# Mutating a minibinder against a phage gp6-like head-tail connector protein

The target was the phage gp6-like head-tail connector protein from Plebeiobacterium sediminum.

Target sequence: MELQDYLPTNQDEEMDVLSDPIAKRARDYFEEVHPVEYLAASFDNTLDQIIIYAVANYNFTCSKHITNGGDTSVADEIAMDSLIKTIEEKIVGLVKY

Starting binder sequence: SNLTEAEREQQRENIREIIAIFKEIDRSKDRSPAFFDEQRARIEELRGLAVSDDGRLAVDLLLRFADLMEAGDEAGAQNAKRQIAQTLLRMQQQ

Structure prediction before any mutation:
Amino acid sequence: MELQDYLPTNQDEEMDVLSDPIAKRARDYFEEVHPVEYLAASFDNTLDQIIIYAVANYNFTCSKHITNGGDTSVADEIAMDSLIKTIEEKIVGLVKY
Amino acid sequence: SNLTEAEREQQRENIREIIAIFKEIDRSKDRSPAFFDEQRARIEELRGLAVSDDGRLAVDLLLRFADLMEAGDEAGAQNAKRQIAQTLLRMQQQ
């Protein structure tokens, strides 16, 4: 089980990921906390890919936590922390110059 | 940085207001001249509050964005959006 297993492989799967409630939570966090970078990603047509990668990290982290015998009642919190970290890492690439 | 802490705070406020005006122009269904006149007036008030060259450029780009949206120039509006975002990114680093 690898992060790559949670990435969509075609446009229909991408649209499914982008329609998922987790994707909405990712967009809401990104726009609220990093509004300038959100605009930049939107206009460079990179926003959707950032959200897809963030959702993939959410699902991977959630699955890994549960597979390792972790407490399911905190799985969402841990997975959301991973999603947020992913967005913040992608933002660094936007501000390089 | 050449900005004082007070100027940096003013610049952060300006960034927030620029984004707010941008969102209203981009998302509103109202395309009347009166709507755009109102938005341009808001943008002109920001010109007086600018504390940097990039702050003034962002205001000028937002005015251009309003004009292009009113004219229905989609390609021009898209280019202005990108330039606004790039300018705001620089302003944040000051």

All structures and binding outcomes here are in silico predictions, based on a model's assessment of the interface rather than on measurement.

## The binder's contacts around target E31, V36 and E37

The first variant carried the binder mutations F22Y, R27K, K81Q and Q92H, and was predicted to bind worse than the starting sequence. Y22 still lay against target L39 and F43, Q81 still met F43, and H92 kept both the contact with target V36 and the hydrogen bond to E37. On helix 1, however, R27 had formed a salt bridge with target E31, and the shorter K27 found no lasting partner. That lost bridge was a plausible cause, although R27K was not tested alone.

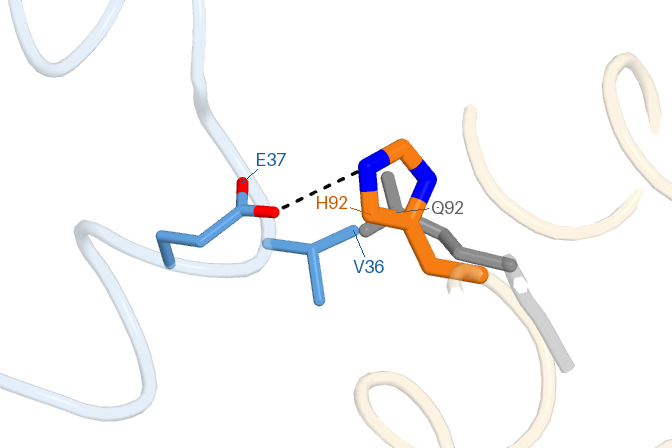
Q92H beside target V36 and E37, with the old side chain in gray, the new one in orange and target residues in blue. In every panel, a dashed line is a polar contact in that particular model; the discussion ignores those that don't recur across predictions.

K23L, K81R, R82Q and L89Y together gave a large predicted loss. In the parent sequence, binder K23 had also paired with target E31, while L89 on helix 4 rested against target V36 and E37. Leucine cannot form that salt bridge, and tyrosine may have been too bulky at 89. The variant could not be placed reliably on the target, so both explanations were inferences from the old contacts.

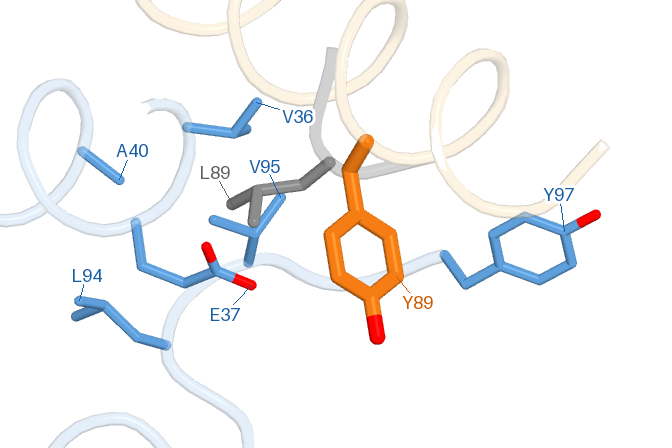
L89Y with target V36, E37, A40, L94, V95 and Y97.

The pair K23D and L88I was expected to reduce affinity sharply. No dependable binding arrangement emerged. Aspartate put a negative charge where lysine had paired with target E31, probably turning attraction into repulsion. Isoleucine branches closer to the backbone than leucine and may also have fitted less well against target V36.

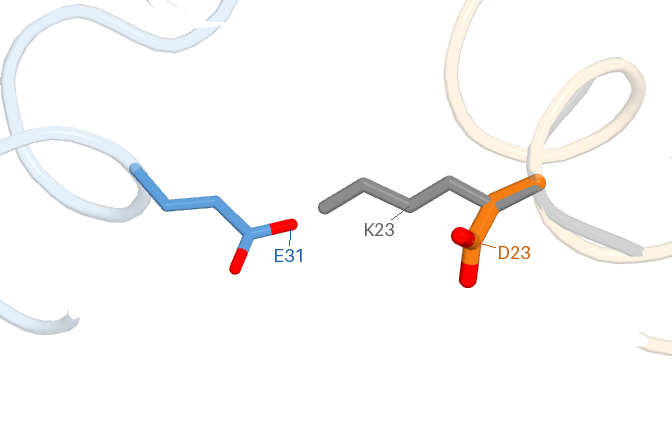
K23D near target E31, with the two designs superimposed.

A variant with K23G, A85G, L89E and Q92W was predicted to destabilize the complex greatly, and its position on the target was uncertain. Binder A85 had sat among target L39, A40 and F43, and glycine removed its methyl group. Both new glycines could also have loosened their helices. E89 brought an acid toward target E37, while W92 replaced the glutamine that had hydrogen-bonded to it.

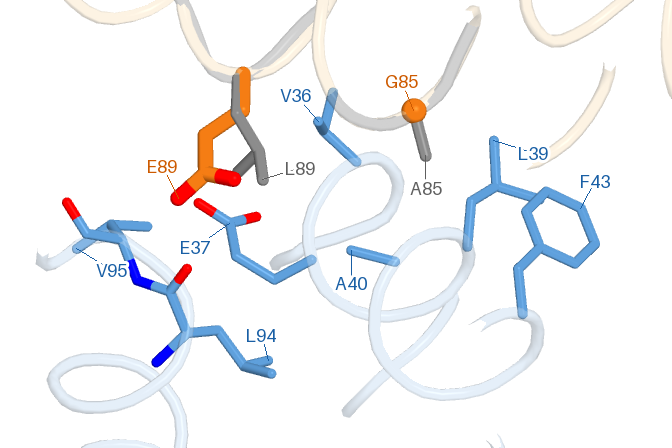
L89E and A85G in an overlay, with target residues including V36, E37, L39, A40 and F43.

With I15L, K23R, A85G and L89E, the design was predicted to bind far worse. Binder I15 had only grazed target V36, and arginine preserved the positive charge at 23. Suspicion therefore fell on the repeated A85G and L89E, which took nonpolar surface away from helix 4, but there was no trustworthy complex in which to check this.

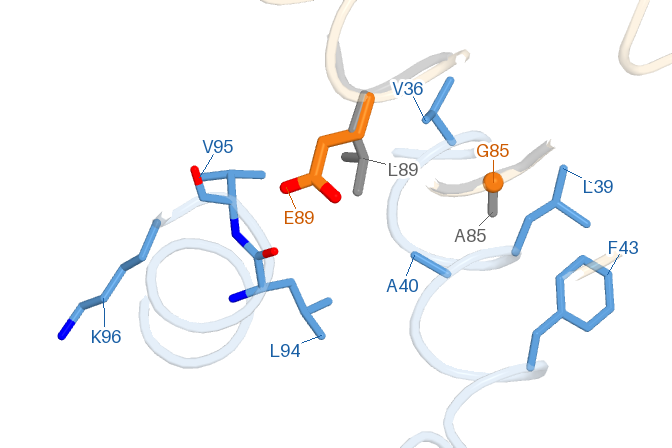
L89E and A85G in an overlay, with target residues including V36, L39, A40 and F43.

## The nonpolar surface from target P35 to F43

E13A and I19L, both on helix 1, brought a predicted gain. Position 13 had no persistent contact with the target before or after. I19 had touched target P35, V36 and L39, whereas L19 touched only P35, and binder K81 gained a contact with target L39. In this design, binder R82 also lay against target F43 and formed a salt bridge with D44, having only brushed them before. The helices may have settled differently, though neither mutation could be credited alone. Both were carried forward in the new parent sequence.

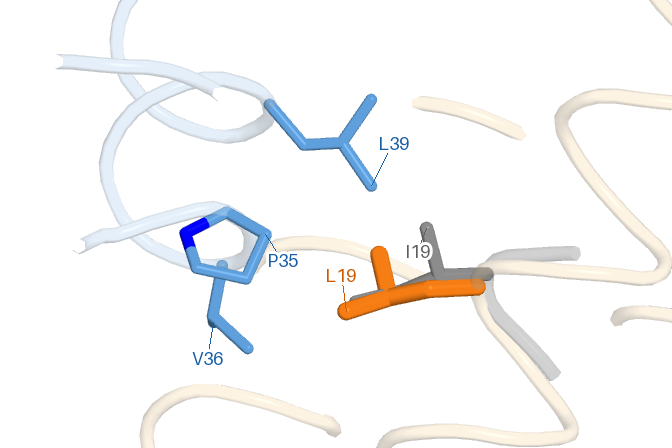
I19L beside target P35, V36 and L39.

F22E with L88Q was expected to weaken binding severely. Binder F22 had covered target L39, and L88 had covered target V36. The variant had no credible placement, plausibly because burying a charged or polar group against these nonpolar side chains strips away its water without supplying a hydrogen-bond partner.

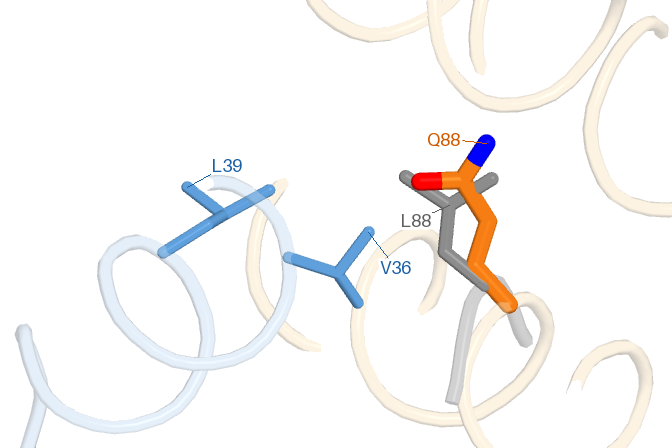
L88Q near target V36 and L39, with the designs superimposed.

L19Q, R27Y, Q78L and I84R produced a large predicted loss, with the binder sitting differently on the target. Q19 left target P35 for F43, and both Q19 and R84 hydrogen-bonded to the F43 backbone. Y27 met target N45 in place of the salt bridge to E31, and L78 lost the contact that Q78 had made with target F43. The new hydrogen bonds apparently did not make up for the original arrangement.

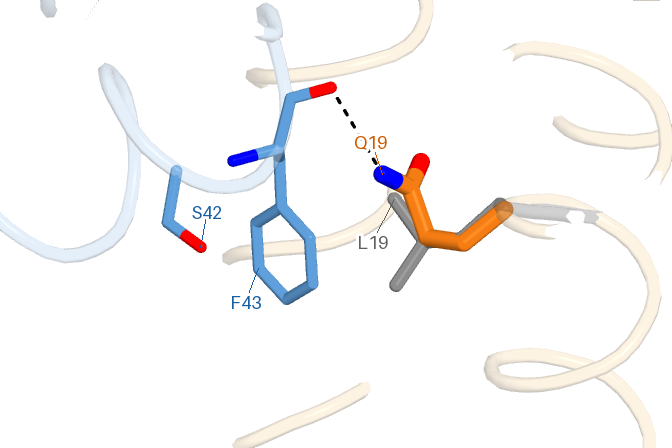
L19Q with target S42 and F43, with the binders superimposed.

The helix 4 mutations Q78N, R82I, A85E and Q92A were predicted to destabilize the complex substantially. They removed the side chains that had paired with target D44 and hydrogen-bonded to target E37. They also put glutamate where a small alanine had fitted against target L39 and A40. Any of these could have mattered, and the new contacts could not be assigned.

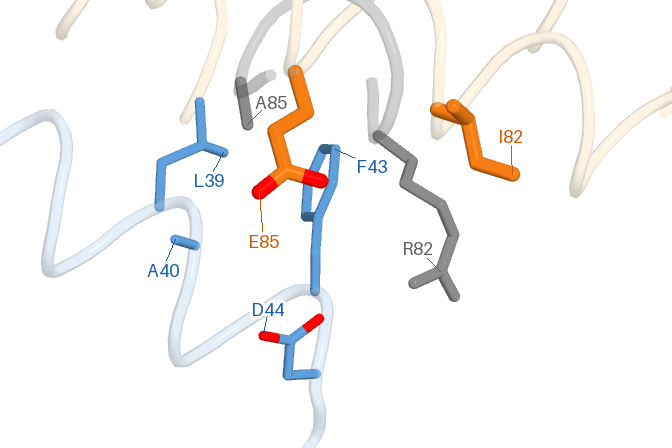
A85E and R82I beside target L39, A40, F43 and D44.

The variant combining I15F, F22W, R82Y and A85I was predicted to bind much worse. It found no convincing position on the target. Larger side chains at 15, 22 and 85 may have crowded the surface around target V36, L39 and A40, and tyrosine could not replace the charge that R82 had offered target D44.

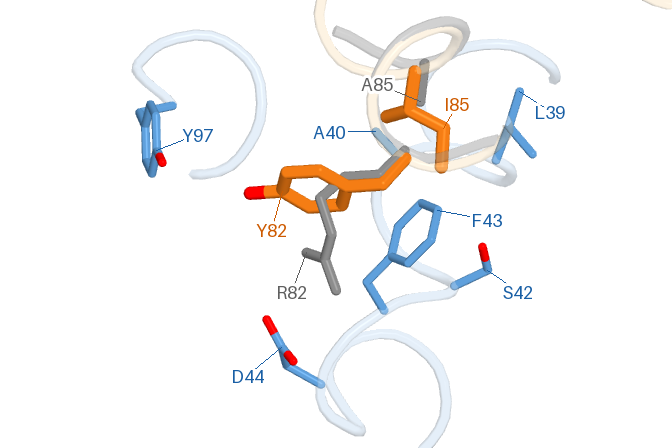
A85I and R82Y in an overlay, with target residues including L39, A40, F43 and D44.

L19I, F22M, R82E and I84Q were expected to reduce affinity. I19 regained target V36 and M22 kept target L39, but binder K81 lost L39, and Q84 lacked the faint contact that I84 had made there. E82 still lay against target F43 but could not pair with D44. Reversing that charge was a likely contributor, though undoing I19L may also have counted.

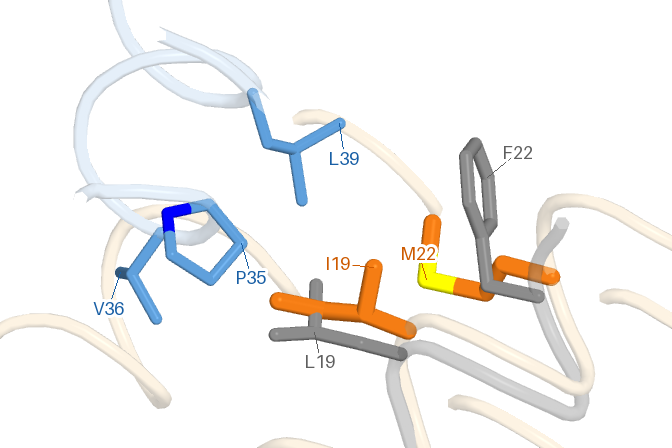
L19I and F22M beside target P35, V36 and L39.

I15E and L88M led to a steep predicted loss. M88 still met target V36, E15 lost a marginal contact with that residue, and the hydrogen bond from binder Q92 to target E37 disappeared. These modest changes did not fully explain the size of the loss, but they showed that mutations could disturb a contact made by an unchanged residue.

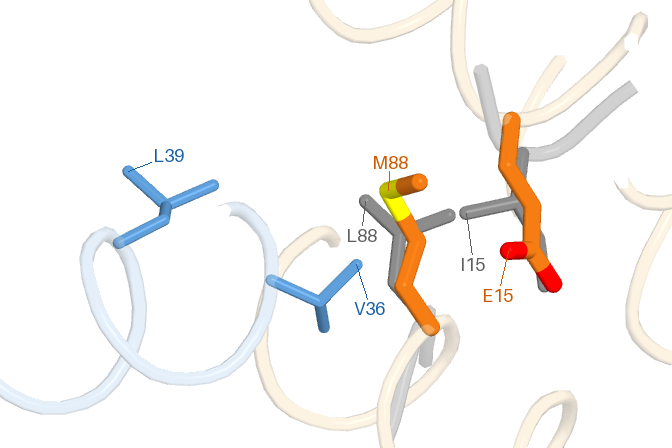
L88M and I15E with target V36 and L39.

A variant bearing L19I, K81W, L88V and Q92F was predicted to bind far worse, and its contacts could not be read with confidence. Valine may have been too short to cover target V36 as L88 had, and phenylalanine could not donate the hydrogen bond to target E37. Tryptophan also put a rigid ring where the flexible K81 had lain along target L39 and F43.

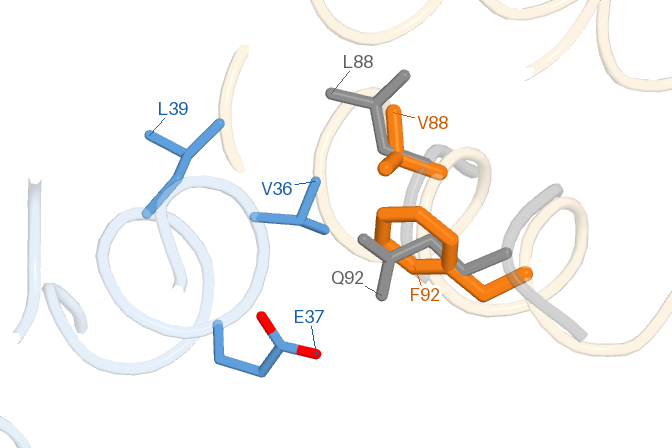
Q92F and L88V in an overlay with target V36, E37 and L39.

L19I paired with A85K was expected to lower affinity greatly. K85 formed a salt bridge with target D44 and touched A40 and F43, but lost alanine's contact with target L39. As in the earlier L19I variant with readable contacts, I19 regained target V36 while binder K81 lost target L39. The added salt bridge seemed insufficient to offset poorer coverage of that leucine.

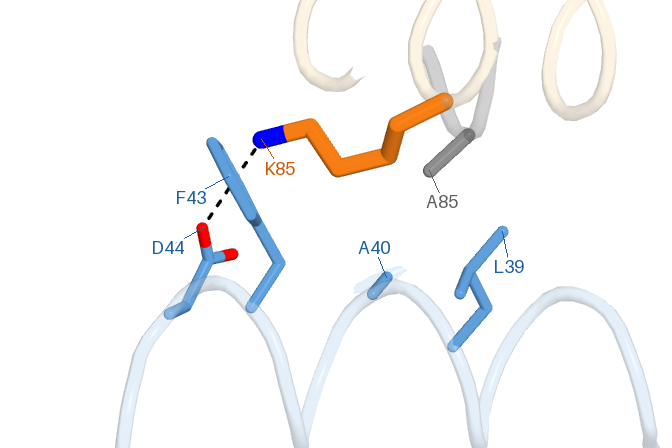
A85K among target L39, A40, F43 and D44.

## The edges of the interface and the surface beyond

D26E, S28G, G48K and N79D were predicted to stabilize the complex. They lay in helix 1, a loop, helix 2 and helix 4, respectively. None of these positions engaged the target consistently before or after, so contacts did not explain the gain. An effect on the binder's own fold was possible, since glutamate and lysine favor helices more than aspartate and glycine do, and glycine suits many turns. All four joined the parent sequence.

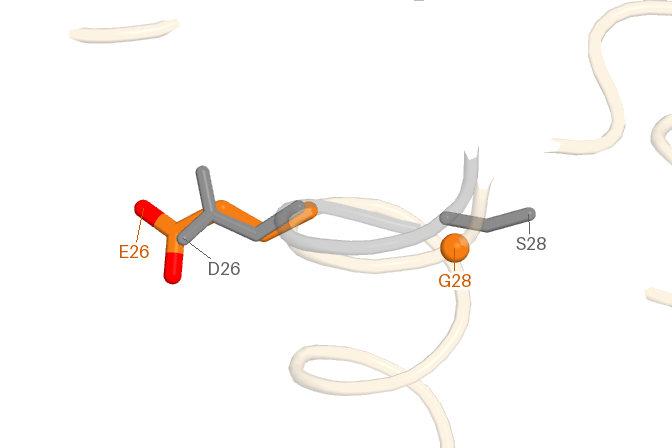
D26E and S28G on the binder, with no target residue close enough to be drawn.

R82L with Q92D gave a large predicted loss. L82 preserved the contact with target F43 but gave up the salt bridge to D44. Where Q92 had touched target V36 and hydrogen-bonded to E37, D92 placed a negative charge near that same glutamate. Both changes appeared poorly suited to the acidic border of the site.

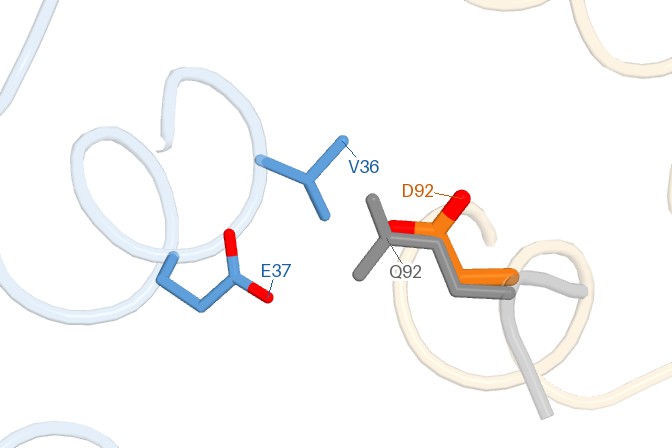
Q92D beside target V36 and E37.

After K23L, R27K, R82L and Q92M, the design was predicted to bind much worse, and it adopted a different orientation. Both salt bridges to target E31 were gone. L23 instead met target E37, L94 and V95, and K27 paired with E37. L82 only skimmed target P35, while M92 moved to target L39 and F43. The parent's polar contacts may therefore have helped set the binder's orientation on the nonpolar surface.

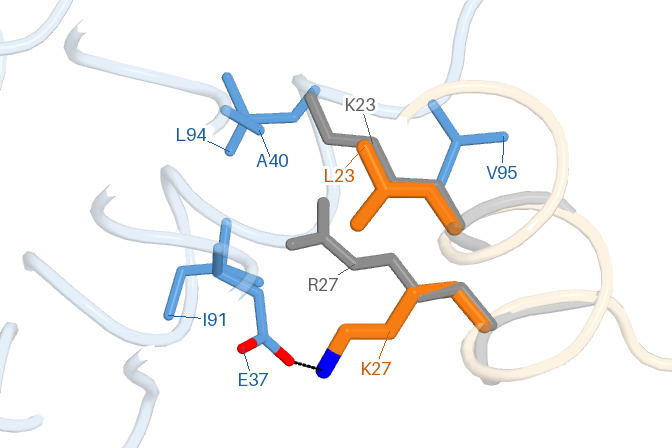
R27K and K23L in an overlay with target E37, A40, I91, L94 and V95.

## The side chains facing target P35 and V36

L19M, Q78N, R82M and L88F were expected to reduce affinity drastically. The leucines had rested on target P35 and V36, and their longer or broader replacements may have fitted poorly. Methionine at 82 also removed the charge facing target D44. With no reliable structure of the complex, these effects could not be told apart.

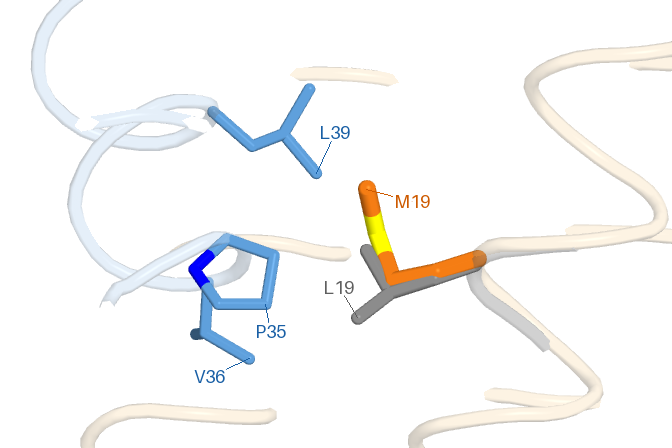
L19M near target P35, V36 and L39, with the designs superimposed.

K23H and L88W were predicted to destabilize the complex severely, leaving the binding arrangement unresolved. Histidine is shorter than lysine and mostly uncharged at neutral pH, making it a weaker partner for target E31. Tryptophan was probably too large for the space that L88 had occupied against target V36.

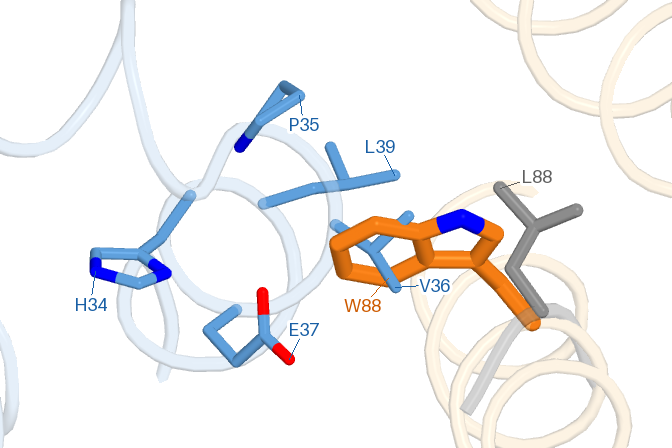
L88W in an overlay with target H34, P35, V36, E37 and L39.

## The interface as a whole

The best design carried E13A, I19L, D26E, S28G, G48K and N79D. It was predicted to bind far better than the starting sequence, and its interface was modelled with confidence.

Final binder sequence: SNLTEAEREQQRANIREILAIFKEIERGKDRSPAFFDEQRARIEELRKLAVSDDGRLAVDLLLRFADLMEAGDEAGAQDAKRQIAQTLLRMQQQ

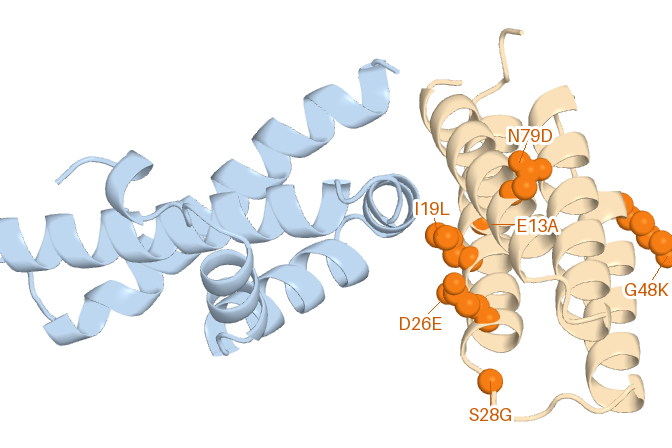
The final complex, with the target in pale blue, the binder in pale orange and side chains that differ from the start as orange spheres.

The predictions favored a binder that covered the target's nonpolar surface with closely fitting side chains. On helix 1, L19 met target P35 and F22 met target L39. On helix 4, the small A85 fitted against target L39 and A40, L88 and L89 covered target V36, and the long carbon chain of K81 lay along target L39 and F43.

Around that center, they favored a partner for each nearby acid: positive K23 and R27 for target E31, positive R82 for target D44, and the neutral hydrogen-bond donor Q92 for target E37. Every variant held several mutations, so these preferences for individual positions remained inferences.

The predicted gains came from variants that kept these side chains, apart from the conservative change that introduced L19, and otherwise altered positions outside the interface. The predictions disfavored variants that removed the salt bridges, placed acids at binder positions 23, 82, 89 or 92, replaced A85 with glycine or a larger residue, or put polar groups or bulkier rings at 22 and 88.